Scientist: This site on bacterial riboflavin kinase mixes hydrophobic side chains with a serine hydroxyl, backbone polar groups and an acidic loop. How does a nanobody cover the greasy parts while satisfying the polar ones?

The target is: MGKRAGRNPDKKQFGKGLKMTGTVVSGLGVSASFLAIPWVNEQINQKLNFSPYYGTLNIDVHDPNIQKALKKQKSERIVPAEKDFCDALLFGGVIAGRYRCGIILPLVSGYPESILEVVAPVHLKHALGIKDGDGVEVEVQVHV

The starting nanobody is: EVQLVESGGGLVQAGGSLRLSCVASGIITDKNLMAWYRQPPGNERDWVATIYKSNLVYADSVKGRFTVSRDNAKNTLYLQMNSLEPEDTATYYCWDFKRNIWGQGTLVTVSS

Predicted starting complex, target first:
């Protein structure tokens, strides 16, 4: 079995993030139940190197094409252990210029097109002192 | 057409206990991810506990005081709440992930 090489030099394209500003919104509030599943939080830990707080910050970036654009990018993936769950794409990022985070994009039909779900090792609303309606910047690490 | 019906809420003194029930009108199994959420007056709905197969996971604010369990033969999800605090005052909802359905909620009021 050969050694996995270190990070590929061709990843110079990965040094730029896609910066955007969005509005904090409420979702249905069920992300904690999803993140509590071991194969979810373990894959986030393995791929982004942090243990997630069980909750997400939902951000409306007001761009109905953002998820289509992200789906064209190379990303990590959360793969379900069970057939009842869908795959999700997973990107690294930085929220508010301060916190490492992940952006989770569930691959489900009818998922709201301009919403980014942000997961982090801390409770972001508390850590940033923000609430629904506030603006926030997020940088999504993408390949170009 | 499966429905979830919560019961067991009420007024209780701080330090007291309540047991909530959530009865499903259809079959539930260990493969159903089910959860309890609560909505304090004037606030967002907060996650309380999740049960999925043998995994029982709790929000930090209730860990050690609340216990979620399930009786598949009765199609019932339970939340045993001990050492209740005024901050536990909320409407408690059960949720079934697979069917994406919520119960109507049951009000718990904890007085000081």
């Amino acid at each position: 079995m050969g050694k996995r090489a270190g990070r590929n030099p061709d990843k110079k394209q990965f040094g730029k993030g896609l910066k955007m500003t969005g509005t904090v919104v409420s979702g249905l509030g069920v992300s904690a139940s999803f993140l509590a599943i071991p194969w979810v939080n373990e894959q986030i830990n393995q791929k982004l190197n942090f243990s997630p707080y069980y909750g997400t910050l939902n951000i409306d970036v007001h761009d109905p094409n953002i998820q289509k654009a992200l789906k064209k990018q190379k990303s990590e993936r959360i793969v379900p252990a069970e057939k009842d769950f869908c795959d999700a794409l997973l990107f690294g990022g930085v929220i508010a210029g301060r916190y490492r985070c992940g952006i989770i994009l569930p691959l489900v039909s009818g998922y709201p097109e301009s919403i980014l779900e942000v997961v982090a090792p801390v409770h972001l609303k508390h850590a940033l002192g923000i609430k629904d309606g506030d603006g926030v910047e997020v940088e999504v690490q993408v390949h170009v | 057409e499966v429905q979830l019906v919560e019961s067991g809420g009420g007024l209780v003194q701080a330090g007291g206990s309540l047991r909530l029930s959530c009865v499903a009108s259809g079959i539930i199994t260990d493969k159903n991810l089910m959860a309890w959420y609560r909505q304090p007056p004037g606030n967002e709905r907060d996650w309380v506990a999740t049960i999925y197969k043998s995994n029982l996971v709790y929000a930090d604010s209730v860990k050690g005081r609340f216990t979620v369990s399930r009786d598949n033969a009765k199609n019932t999800l339970y939340l045993q709440m001990n050492s209740l605090e005024p901050e536990d005052t909320a409407t408690y909802y059960c949720w079934d992930f697979k069917r994406n359905i919520w119960g109507q909620g049951t009000l718990v009021t904890v007085s000081s």

Colleague: All structures and binding effects here are computed estimates, not measurements. With each chain numbered sequentially, rather than by an antibody scheme, binder Tyr37, Thr50 and Trp95 surround target Ser33, which lies in a helix. Binder Leu33, Tyr52 and Phe97 meet target Phe85 in the acidic loop.

Scientist: What does A35V do in the binder's CDR1?

Colleague: Predicted binding is far weaker. Ala35 only grazes target Ser33, and the valine mutant cannot be placed reliably. There may be no room for a branched side chain.

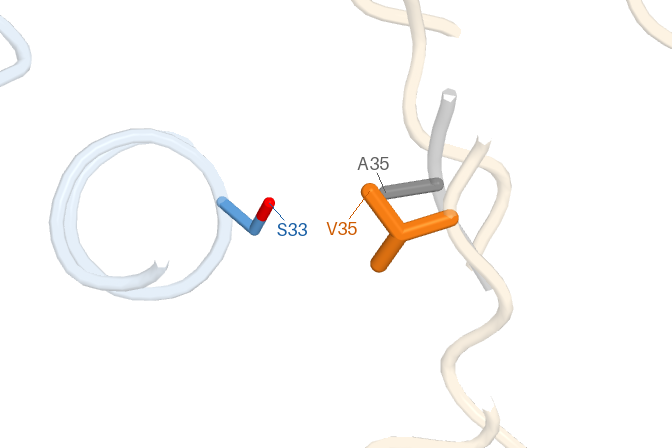
A35V beside target Ser33, with the old side chain gray, the new one orange and target residues blue. Each close-up shows one of several predicted models, with close polar atoms joined by dashes; the text goes by what most predictions agree on, which may be fewer bonds.

Scientist: And K53Q, in CDR2?

Colleague: Predicted binding is essentially unchanged. A salt bridge to target Glu82 becomes a hydrogen bond, so a neutral partner seems adequate. Lys53 stays.

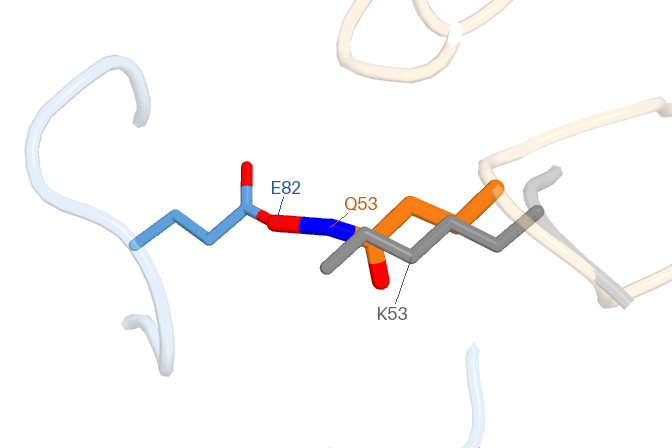
K53Q beside target Glu82.

Scientist: What about T50N, also in CDR2?

Colleague: The predicted effect is positive. Thr50 hydrogen-bonds to target Ser33; Asn50 does too, while also bonding to its backbone and resting against it. The longer amide's reach apparently outweighs the loss of binder Tyr37's bond to the target Gly29 backbone. This becomes the best design so far.

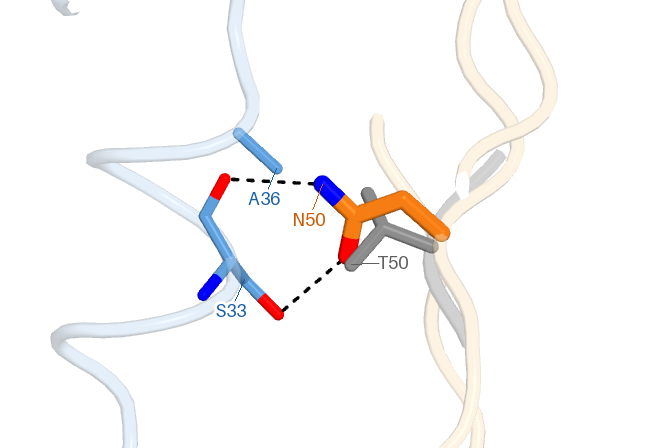
T50N with target Ser33 and Ala36.

Scientist: How does F97L in CDR3 compare with that?

Colleague: It is predicted to be harmless, without a gain. Phe97 lies against target Phe85, while leucine touches both Phe85 and Phe34, suggesting that an aromatic ring is dispensable. The edit is not carried forward.

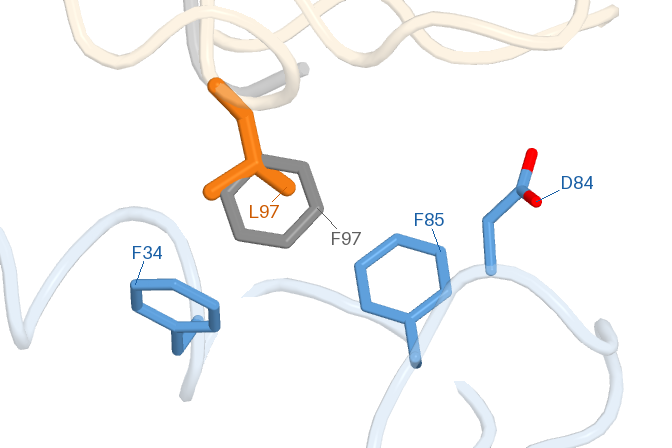
F97L with target Phe34, Asp84 and Phe85.

Scientist: What happens with N50R?

Colleague: Predicted binding is sharply reduced. Asn50's hydrogen bonds to target Ser33 give way to a complex too uncertain to interpret. Arginine is plausibly too long, or its charge too costly to bury.

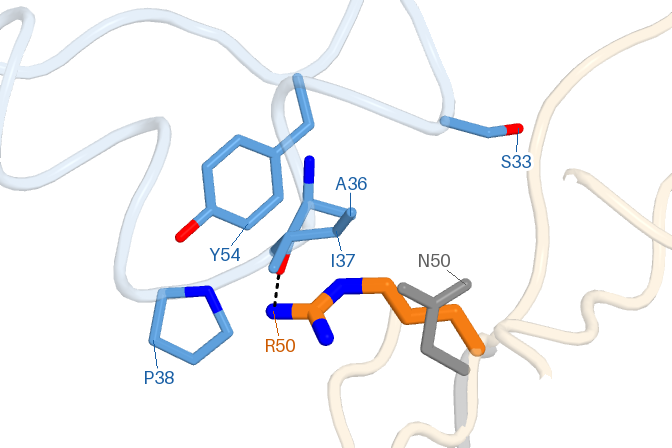
N50R with target Ser33, Ala36, Ile37, Pro38 and Tyr54.

Scientist: And V57A, further along CDR2?

Colleague: Predicted binding is stronger. Val57 contacts target Ala36 and Tyr54, whereas alanine just brushes Ala36, and binder Tyr52 gains contact with target Ile37. Less bulk may let the loop settle better, though the contacts at position 57 alone don't explain the gain. Ala57 joins Asn50 in the best design so far.

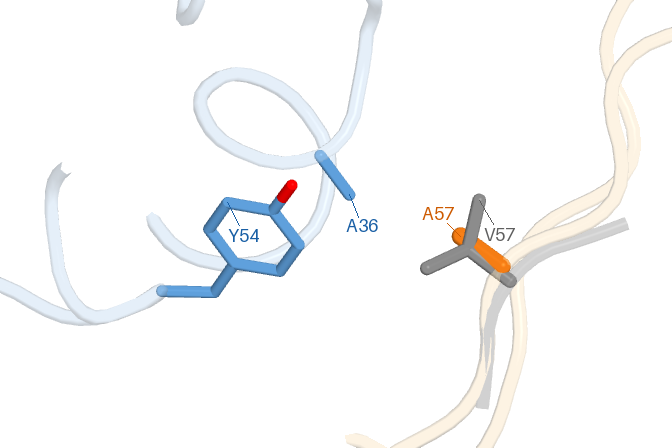
V57A with target Ala36 and Tyr54.

Scientist: What does K98R do in CDR3?

Colleague: The predicted effect is neutral. Lysine scarcely reaches target Asp84, and arginine forms a salt bridge with it. Perhaps the cost of shedding water offsets the attraction. Lys98 remains.

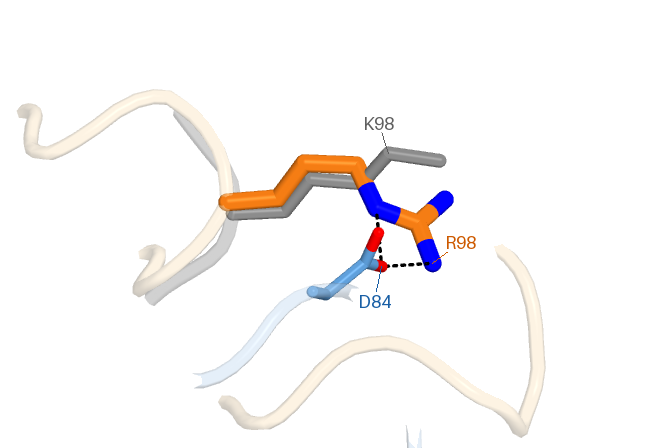
K98R beside target Asp84.

Scientist: What about going back with N50T?

Colleague: That is predicted to be harmful. Threonine still touches and hydrogen-bonds to target Ser33 but loses the bond to its backbone. This supports the backbone bond as asparagine's advantage, and Asn50 stays.

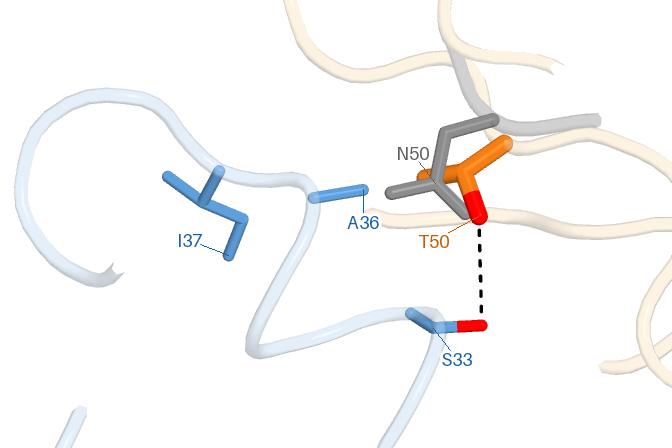
N50T with target Ser33, Ala36 and Ile37.

Scientist: How does the double mutant A35G/Y52W fare?

Colleague: Its predicted binding is weaker. Glycine gives up alanine's faint contact with target Ser33. Tryptophan keeps tyrosine's contacts with target Ile37, Glu82 and Phe85 and adds Trp39, so touching more need not help. Glycine's flexibility or tryptophan's bulk could be responsible, but the pair doesn't separate them.

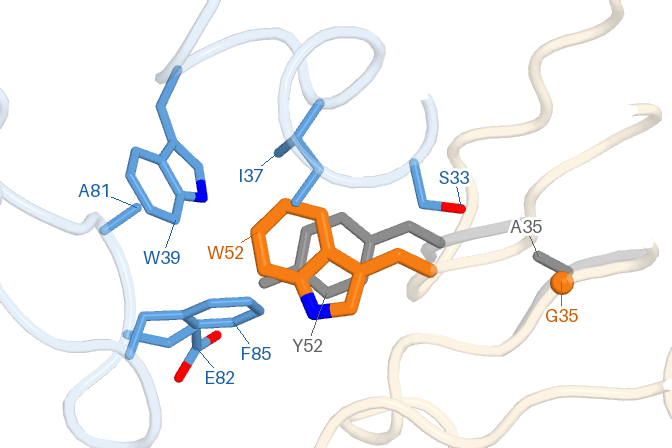
A35G/Y52W with target Ser33, Ile37, Trp39, Glu82 and Phe85.

Scientist: And Y52S by itself?

Colleague: The predicted effect is negative. Serine keeps none of the ring's contacts with target Ile37, Glu82 and Phe85. Binder Ser54 gains a hydrogen bond to Glu82, but binder Lys53 loses its salt bridge there, and binder Asn55 leaves target Pro38. The ring probably helps position CDR2 as well as covering the target.

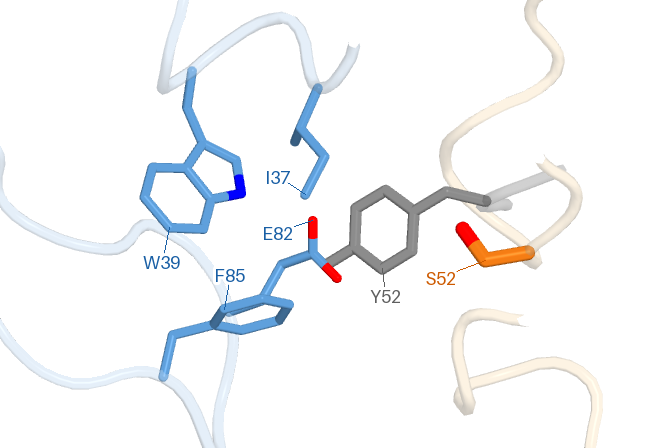
Y52S with target Ile37, Trp39, Glu82 and Phe85.

Scientist: What about N50H/N55W?

Colleague: Predicted binding is much weaker. Before the edits, Asn50 bonds to target Ser33 and Asn55 rests on target Pro38; afterward, no dependable arrangement emerges. Both replacements are larger, so crowding is plausible, but neither can be blamed individually.

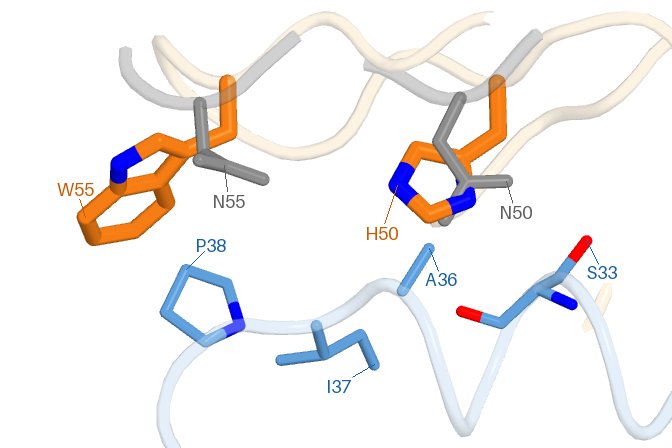
N50H/N55W with target Ser33, Ala36, Ile37 and Pro38.

Scientist: And A35Y/F97Y?

Colleague: The pair is predicted to be very harmful. Ala35 sits close to target Ser33, and Phe97 now meets target Phe34, Asp84 and Phe85, but the mutant's contacts cannot be trusted. Given A35V, bulk at position 35 is a likely cause, although the added hydroxyl at 97 could contribute.

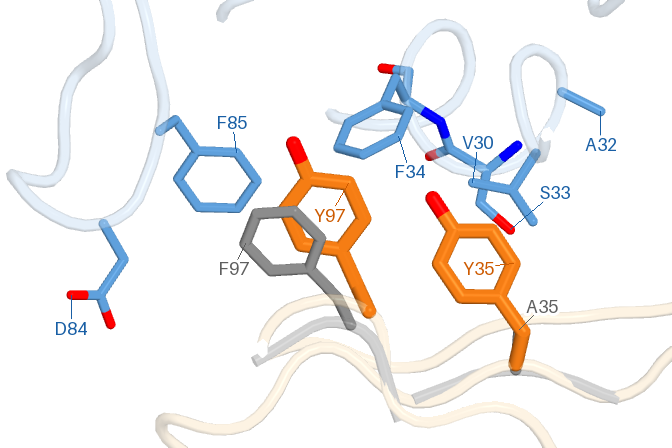
A35Y/F97Y laid onto the earlier design's pose, with target Ser33, Phe34, Asp84 and Phe85.

Scientist: What does Y52F do?

Colleague: It leaves predicted binding about the same. Phenylalanine preserves the contacts with target Ile37, Glu82 and Phe85, suggesting that the ring matters more than the hydroxyl in this design. The best design so far still carries only T50N/V57A.

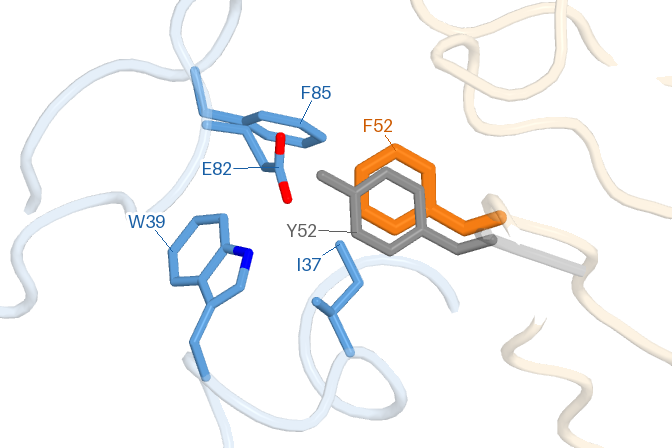
Y52F with target Ile37, Trp39, Glu82 and Phe85.

Scientist: How about L33V/F97L, spanning CDR1 and CDR3?

Colleague: Predicted binding is improved, and both edits are kept. Binder Leu33 touches target Phe34 and Phe85, whereas Val33 meets target Ile37. Leu97 retains target Phe34 and Phe85 and trades Asp84 for Ser33. Elsewhere, binder Lys31 gains contact with target Glu82, while binder Tyr52 leaves Phe85, reaches target Pro38 and hydrogen-bonds to target Trp39.

The smaller hydrophobic side chains may let their neighbors repack. F97L alone is neutral in an earlier design, which hints at Val33 or the combination, but no mutant isolates L33V.

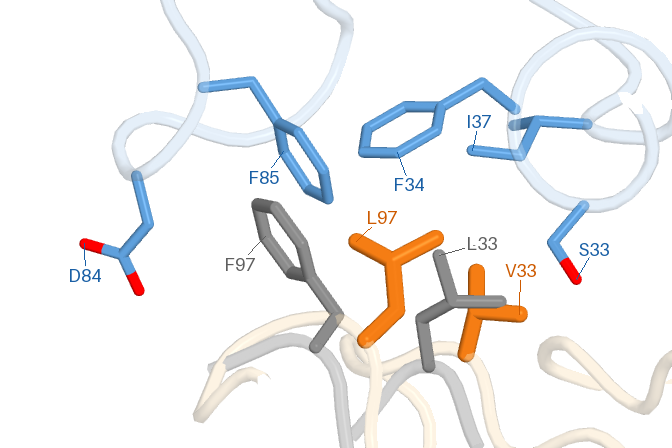
L33V/F97L with target Ser33, Phe34, Ile37, Asp84 and Phe85.

Scientist: And K31H/K98R, in the same loops?

Colleague: Predicted binding hardly changes. His31 keeps lysine's contact with target Glu82 and adds a hydrogen bond. Lys98 by now both touches target Asp84 and forms a salt bridge with it, and arginine keeps only the bridge. These look like comparable ways to meet the acidic loop, and neither edit is kept.

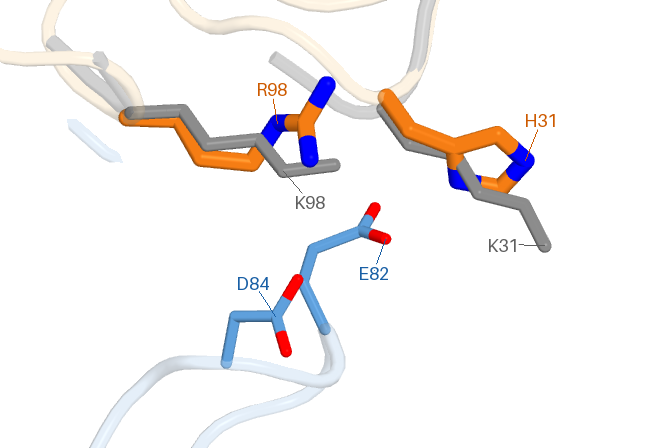
K31H/K98R with target Glu82 and Asp84.

Scientist: Which design is best overall?

Colleague: The one carrying L33V/T50N/V57A/F97L, with far stronger predicted binding than the start and a confidently modelled interface.

Its sequence is: EVQLVESGGGLVQAGGSLRLSCVASGIITDKNVMAWYRQPPGNERDWVANIYKSNLAYADSVKGRFTVSRDNAKNTLYLQMNSLEPEDTATYYCWDLKRNIWGQGTLVTVSS

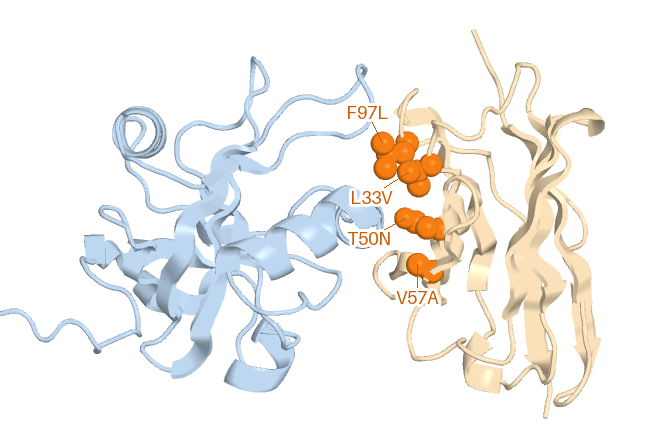
The whole final complex, with the target pale blue, the binder pale orange and side chains that differ from the start as orange spheres.

Scientist: So what does this target want from a binder?

Colleague: The predictions favor hydrogen bonds to target Ser33 from binder Tyr37 and a compact amide, Asn50, that also reaches the backbone. Aromatic side chains, unvaried here, surround them: binder Trp47 covers target Ala32, Ala36 and Tyr54, while binder Trp95 and Trp102 cover target Val30.

They also favor an aromatic ring at binder position 52 against target Ile37, the modest hydrophobic pair Val33 and Leu97 over target Ile37, Phe34 and Phe85, and small alanines at binder positions 35 and 57. Binder positions 31, 53 and 98 suit positive or hydrogen-bonding partners for target Glu82 and Asp84, with some freedom of choice.

They argue against enlarging binder position 35, putting arginine at 50 or stripping the ring from 52, and against assuming that an extra contact means stronger predicted binding.